# Mutating a minibinder against a bacterial pyrophosphokinase

The starting design is a 65-residue minibinder modelled against bacterial 2-amino-4-hydroxy-6-hydroxymethyldihydropteridine pyrophosphokinase, an enzyme of folate synthesis. It rests on the target through its N-terminal loop, its third helix and the loop leading into that helix. All structures and binding effects described here are computed, not measured.

Target sequence: MSANETAGGGGLVANVFIGLGSNLGDRRRWLEQALAKLQAHPAVKVQRQSSLYRTEPVGLREQPEFLNQVVEVATRLAAPALLEVLLQIEKDLGRVREQKWGPRNIDLDLLAYDQLQLEAPALRLPHPALRARRFVLAPWAEIAPDFVLPDAKQTVAALLQQCPDHAAVIKLET

Starting binder sequence: MKFDYKKFFTEEELKEYEELAEEFKKEHPNGATLEDFVDFMKEKRPDLSQNEIYLLAAKFWDKLQ

Predicted complex (target, then binder):
């Protein structure tokens, strides 16, 4: 139980993790704007944020490198409602570049929602693909190495140590 | 779990995406993974996010199988 019911989370769900990624345009600025929109949402409180990490795109020679970040939030939203918030942020930031319908400049992905296991077509938790990528696990382990994923029953740190994905991932100073 | 697809897509867009889903199904007559659909849709419409493609998969996938 939290030390204080009122302050510690009567209606808040903790250990909710969101991956942020950008490989187009001013990538730092897109990540900053996405994080700002999350922090501005009245039902979402950003608890921790990782550094930015740079990864080489595998198989995409002509694309710029991704910048990735993982954030932990506390939220009173259920997971599907939080997904809709993420979609809206992606849409709002993508709309800044709307002429010509260019590629999206920002991705926000729900990685885990506390210990919830969900297998719906629109939403799978923990995220089945991204939770196995080094560019997600490295920033995640920076902020929550001891978080146990409910399906793998292993910590984020342990998953990073075992990760077969060998893509170069470099922590950036911010 | 139900999403309000009209919040994110116009009727014209949904028609276009349904046609793409039909094209995908024709290219995968023996079945395919969700990851195959994501890859297909990102190639056809790089403006779509992975989250949007998951919503489209939920809308069309079950009805097309």

Mutations are always in the binder, and residues numbered 80 or above belong to the target. The binder's M1, F3, F8 and L55 cover a largely nonpolar surface along the target helix bearing P80, L83 and L87. At one end, S49 and N51 hydrogen-bond to E90, and E52 forms a salt bridge with R104. At the other, Y54 and A58 lean against the target loop containing P121 and A122. This design is the first lead.

## A58->F

Versus the current lead, the A58->F mutant is predicted to be a much weaker binder. The alanine, in helix 3, sits against P121 and A122, and with phenylalanine the binder has no reliable placement. A rigid aromatic ring is plausibly too bulky so close to that loop.

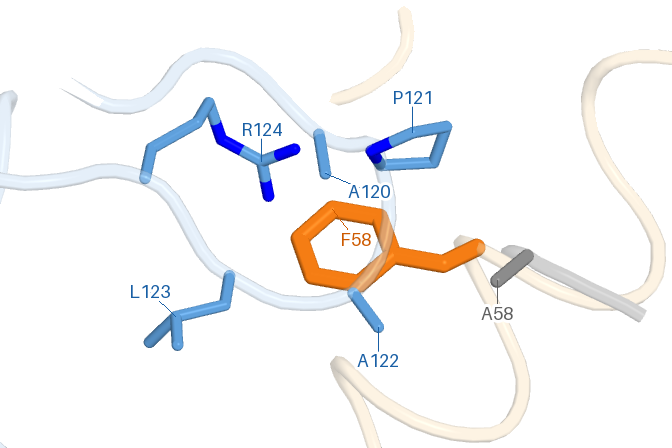
A58->F laid onto the earlier design's pose near A120 to R124, with the old side chain gray, the new one orange and target residues blue. Only one of the repeated predictions is pictured each time, with dashes for its possible hydrogen bonds; the description keeps to bonds found in a majority of the models.

## D47->L and N51->S

Predicted binding strength with D47->L and N51->S is lower than for the current lead. In the loop, L47 keeps the backbone hydrogen bond to R104 but loses the contact with W101. In helix 3, N51 touches L83 and L87 and hydrogen-bonds to both E90 and the backbone of L108; the shorter serine exchanges all this for a hydrogen bond to D109. The backbone bond between F8 and K91 also disappears. The losses at position 51 look larger, although the two mutations are not separated.

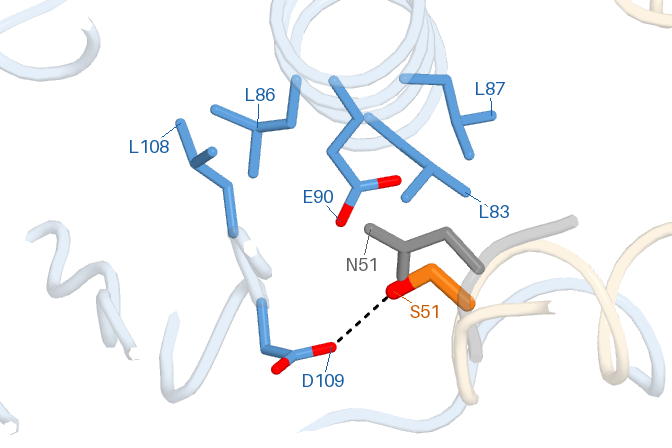
N51->S among the target's L83, L87, E90, L108 and D109.

## N51->V

With N51->V, the binder is expected to grip the target far worse than the current lead. No dependable bound arrangement emerges. Valine might suit the neighboring L83 and L87, but it cannot reproduce the amide's hydrogen bonds to E90 and L108, which suggests that these bonds help to locate helix 3.

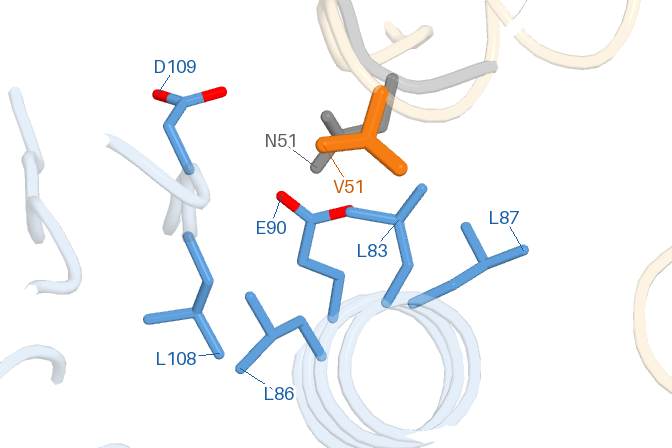
N51->V beside the target's L83, L87, E90 and L108.

## M1->E and Y54->L

Against the current lead, the mutant with M1->E and Y54->L is computed to be much the weaker binder. In the lead, M1 lies among P80, L118 and L123, while Y54 contacts A122; the mutant's position on the target is uncertain. A carboxylate would suit the methionine's nonpolar surroundings poorly, though either mutation could be responsible.

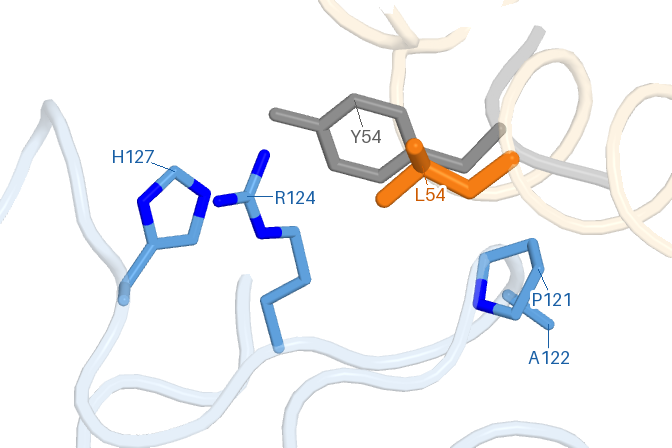
Y54->L near the target's P121, A122, R124 and H127.

## L55->F

Modelled binding strength for L55->F falls below that of the current lead. This helix 3 leucine rests on L87, and phenylalanine reaches L83 and E84 as well. The added contacts do not explain the decline. The ring may crowd the two helices, and touching more of the target need not mean fitting it better.

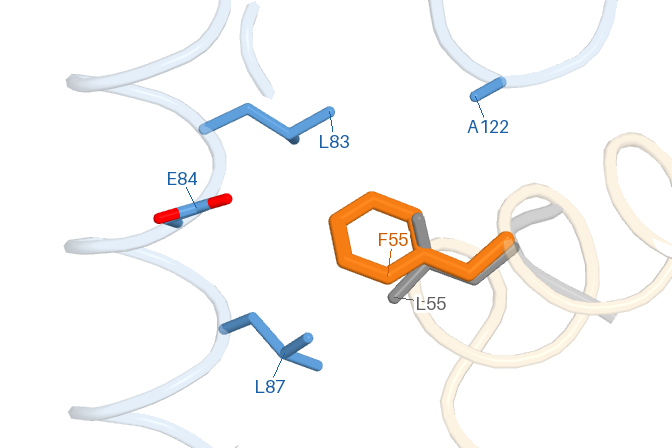
L55->F with the target's L83, E84, L87 and A122.

## F8->A and L34->A

With F8->A and L34->A, the predicted grip is far poorer than the current lead's. F8 spreads over E84, L87 and Q88 and has a backbone hydrogen bond with K91, whereas L34, in another loop, only grazes P121 and R124. The double mutant finds no convincing position. Losing the ring's broad nonpolar cover is the likelier cause, but neither mutation is tested alone.

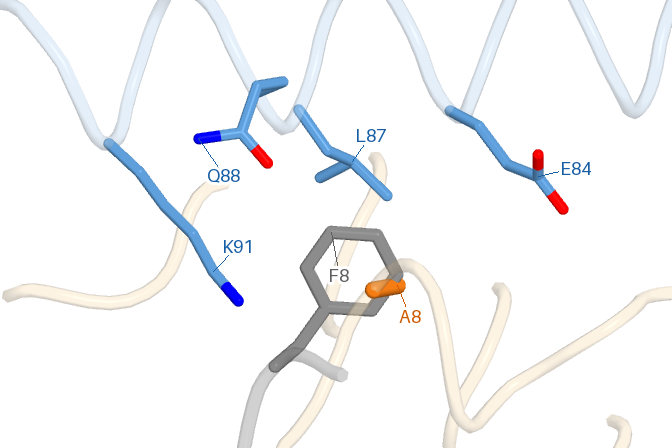
F8->A beside the target's E84, L87, Q88 and K91.

## E52->D and Y54->L

Compared with the current lead, the mutant carrying E52->D and Y54->L is predicted to bind much more weakly. E52 lies against L87 and pairs with R104, and Y54 touches A122, but the mutant cannot be placed with confidence. Aspartate keeps the charge on a shorter side chain and may fall short of R104. Y54->L has now appeared in two strongly disfavored pairs, however, so it may contribute too.

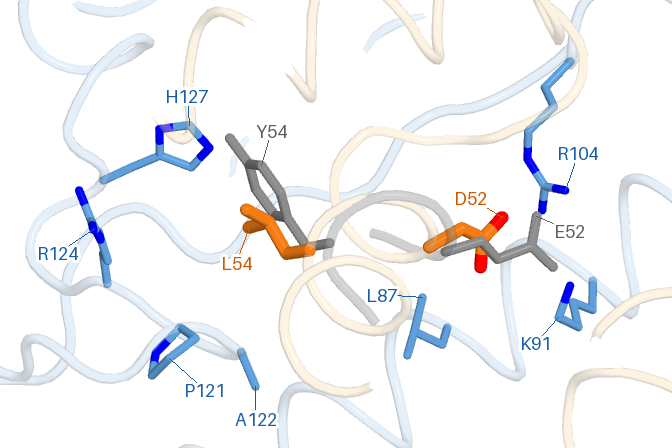
E52->D and Y54->L with the target's L87, K91, R104, P121 and A122.

## A58->M

Computed binding strength for A58->M is lower than for the current lead. Methionine retains the contact with A122 but gives up P121, which the binder's L34 and W61 now touch. M1 meanwhile loses L118. A flexible chain seems easier to accommodate here than phenylalanine, yet it may still shift the binder unfavorably.

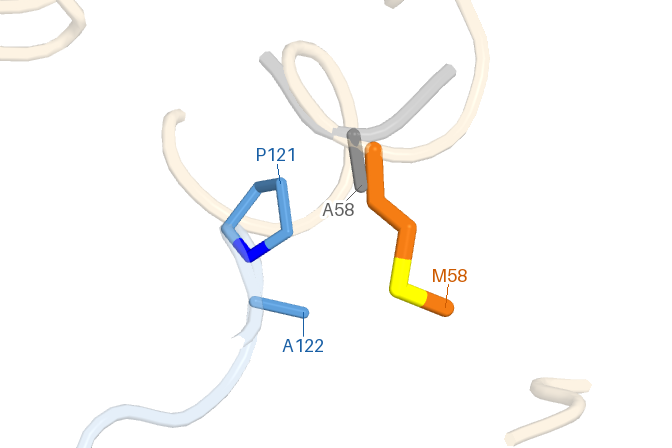
A58->M next to the target's P121 and A122.

## F3->D

With F3->D, the binder is modelled as holding the target far less well than the current lead. F3, in the N-terminal loop, nestles among P80, L83, E84 and A122, and its replacement leaves no trustworthy complex. Aspartate removes the nonpolar ring and would bring a negative charge near E84, both plausible penalties.

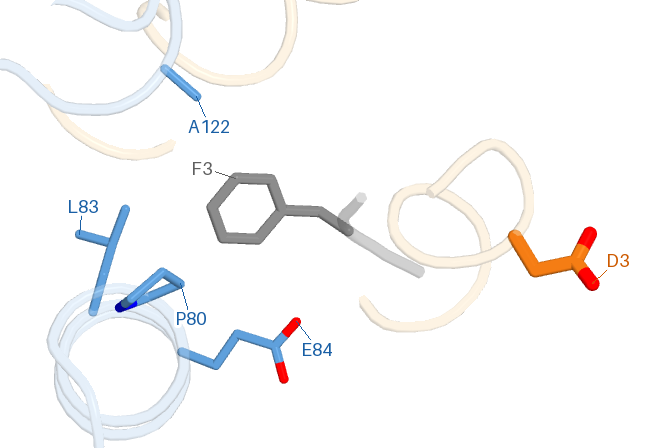
A view of F3->D laid onto the earlier design's pose, with the target's P80, L83, E84 and A122.

## A58->E

Versus the current lead, the A58->E mutant is predicted to be the stronger binder. Glutamate preserves the contacts with P121 and A122 and adds a hydrogen bond to the A122 backbone. L34 and W61 also settle onto P121, but they do so with methionine too. The advantage therefore seems to come from a flexible side chain that both lies along the loop and offers its backbone an acceptor. This mutant becomes the lead.

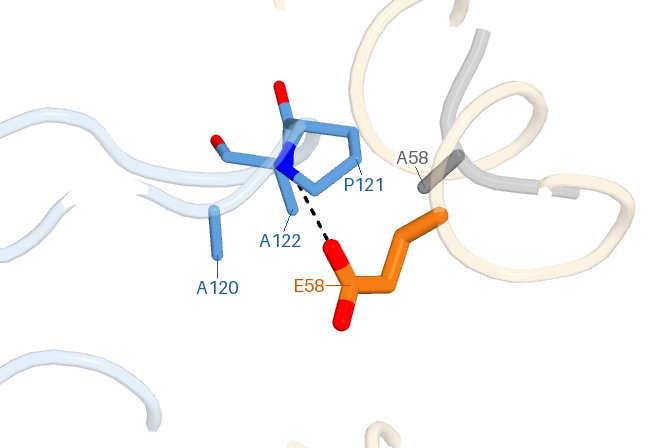
A58->E alongside the target's A120, P121 and A122.

## Y54->G

Predicted binding strength for Y54->G is higher than for the current lead. Tyrosine rests on A122, whereas glycine only skims P121 and A122. Elsewhere, D47 picks up a contact with W101 that was also seen in the starting design. Glycine usually destabilizes a helix, and the local contacts do not explain the gain; removing the ring may let helix 3 seat more comfortably. Y54->G is carried forward with A58->E.

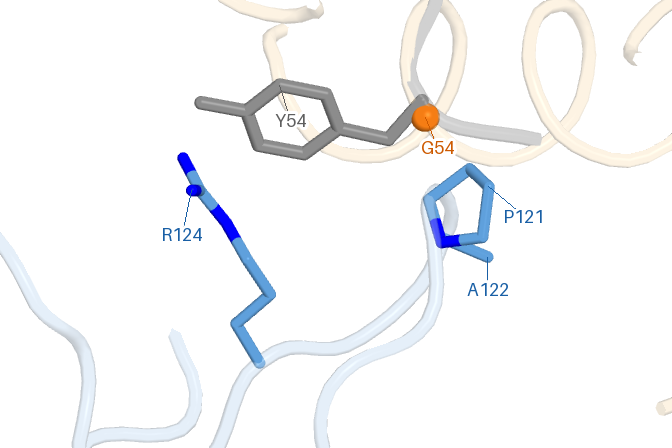
Y54->G facing the target's P121, A122 and R124.

## P46->E

With P46->E, the binder is expected to grip about as well as the current lead. In that lead, this loop proline only brushes W101, G102 and R104, and glutamate is similarly marginal, adding a faint touch on P103. The position appears peripheral, and the mutation is not kept.

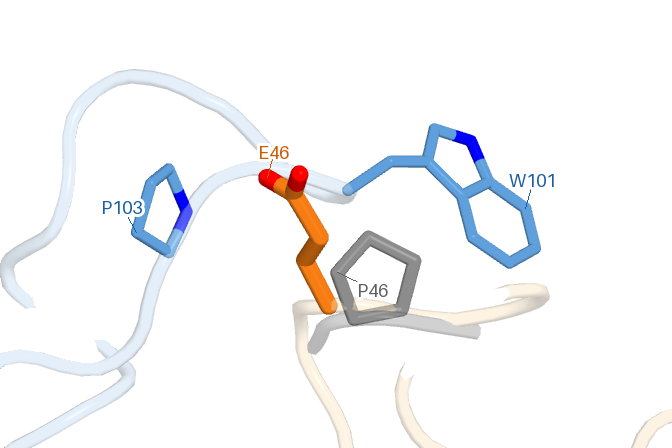
P46->E near the target's W101 and P103.

## S49->E

Relative to the current lead, the S49->E mutant is computed to be the weaker binder. Serine, just before helix 3, donates a hydrogen bond to E90. Glutamate keeps the contact with R104 but loses that bond and puts negative charge close to E90, D107 and D109. Repulsion probably disturbs the wider interface, since N51 loses its bond to E90, E52 its contact with L87, and F8 its packing against K91.

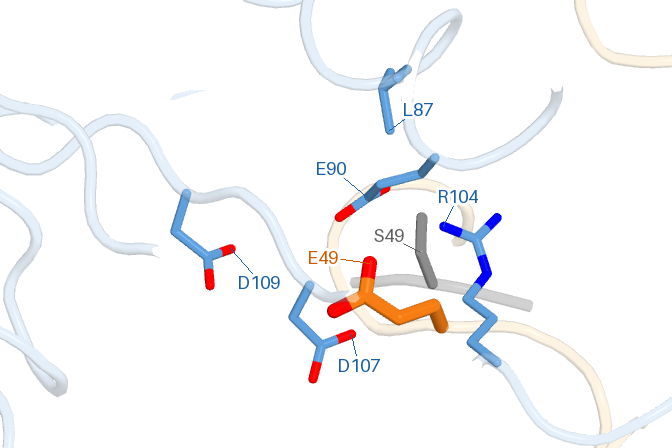
S49->E among the target's E90, R104, D107 and D109.

## K2->N and L48->A

Modelled binding strength with K2->N and L48->A is about level with the current lead. K2 has no lasting contact, and asparagine only grazes E84 and the target's own M1. In the loop before helix 3, L48 scarcely reaches R104, while A48 makes a backbone hydrogen bond to it. The lead is unchanged.

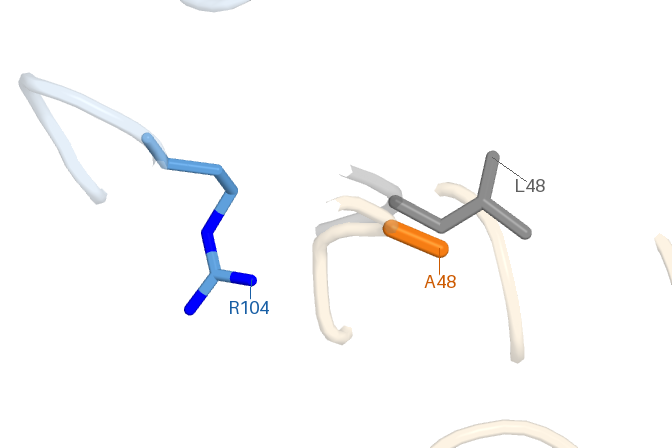
L48->A, from the double mutant, beside the target's R104.

## L48->A

With L48->A alone, the predicted grip roughly matches the current lead's. The backbone hydrogen bond to R104 again replaces a glancing contact, so it does not require K2->N. Taken together, these two mutants suggest that neither mutation matters much, and L48 stays.

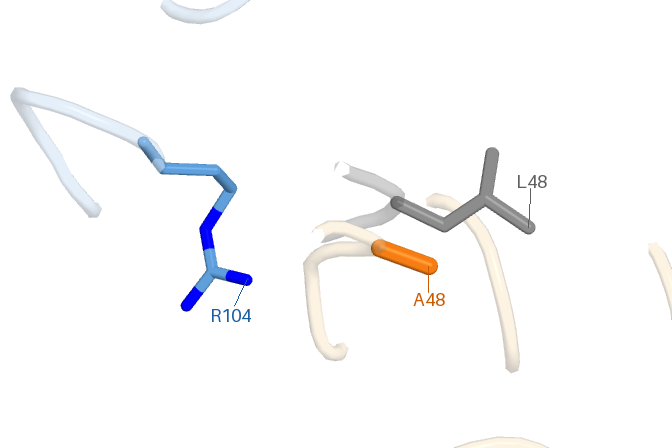
The single mutation L48->A beside the target's R104.

## S49->E and E58->P

Versus the current lead, the mutant with S49->E and E58->P is expected to be a far weaker binder. It has no well-defined bound position. The pair removes the side chains that hydrogen-bond to E90 and the A122 backbone, at opposite ends of the interface. Because S49->E alone is less damaging, proline probably adds to the loss, perhaps also by distorting helix 3.

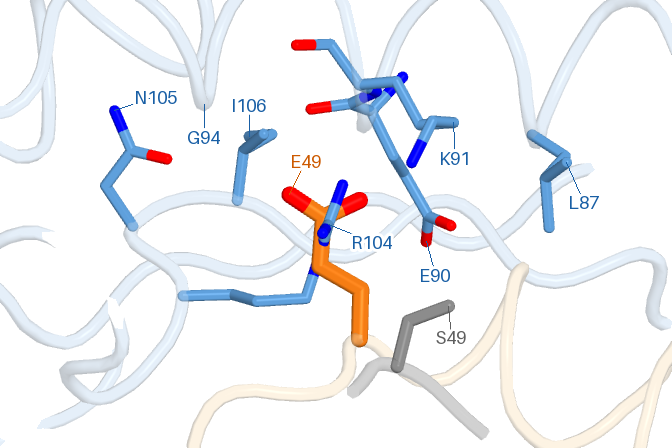
S49->E laid onto the earlier design's pose, near the target's L87, E90, K91 and R104.

## K2->N and V38->P

Computed binding strength with K2->N and V38->P exceeds that of the current lead. Neither position, in the N-terminal loop or in helix 2, contacts the target steadily before or after, so direct contacts offer no explanation. The earlier neutrality of K2->N hints that proline adjusts the binder's own shape, but V38->P is not tested alone. Both mutations are kept.

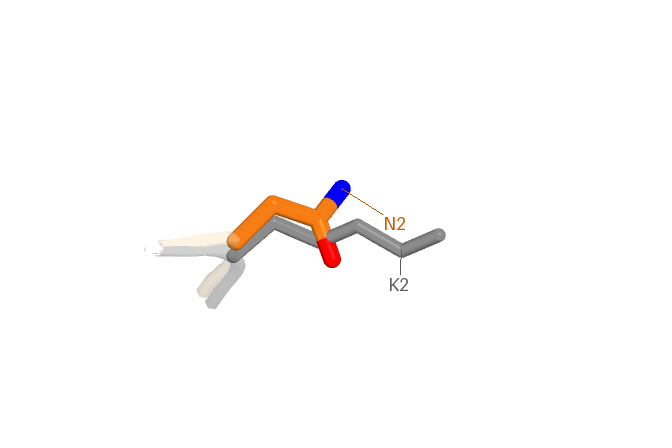
K2->N, with no target residue close enough to be drawn.

## The design with K2->N, V38->P, Y54->G and A58->E

This last lead is the best design overall. It is predicted to bind far better than the starting design, and its interface is modelled with confidence.

Final binder sequence: MNFDYKKFFTEEELKEYEELAEEFKKEHPNGATLEDFPDFMKEKRPDLSQNEIGLLAEKFWDKLQ

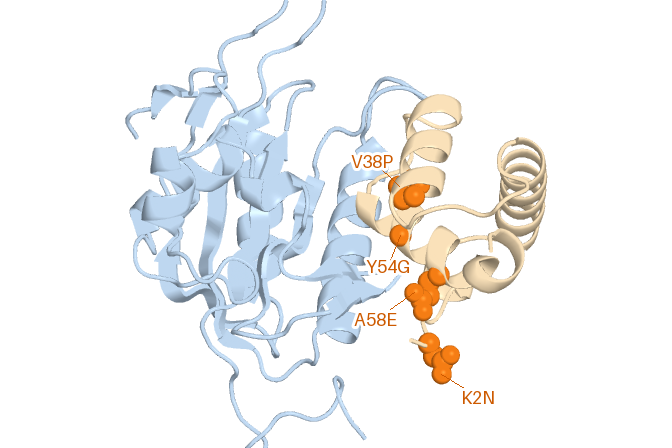
The final complex, with the target pale blue, the binder pale orange and side chains that differ from the start as orange spheres.

The predictions favor a binder that covers the target's P80, L83 and L87 and their surroundings with nonpolar side chains: methionine at position 1, aromatic rings at 3 and 8, and leucine in preference to phenylalanine at 55. Beside this patch, they favor compact hydrogen-bonding residues, S49 and N51, directed at E90, and a glutamate at 52 that reaches K91 and R104. The support for positions 1, 8 and 52 comes only from contacts and paired mutations.

At the P121 and A122 loop, the preferred combination is glutamate at 58, bonded to the target backbone, and glycine in place of tyrosine at 54. L34, A57 and W61 surround P121 in the final model, while at the margins E35 pairs with R124, and R45 and D47 rest on W101. The predictions disfavor negative charge at 3 or 49, where the target is already acidic, loss of the amide at 51, and large nonpolar residues or, probably, proline at 58.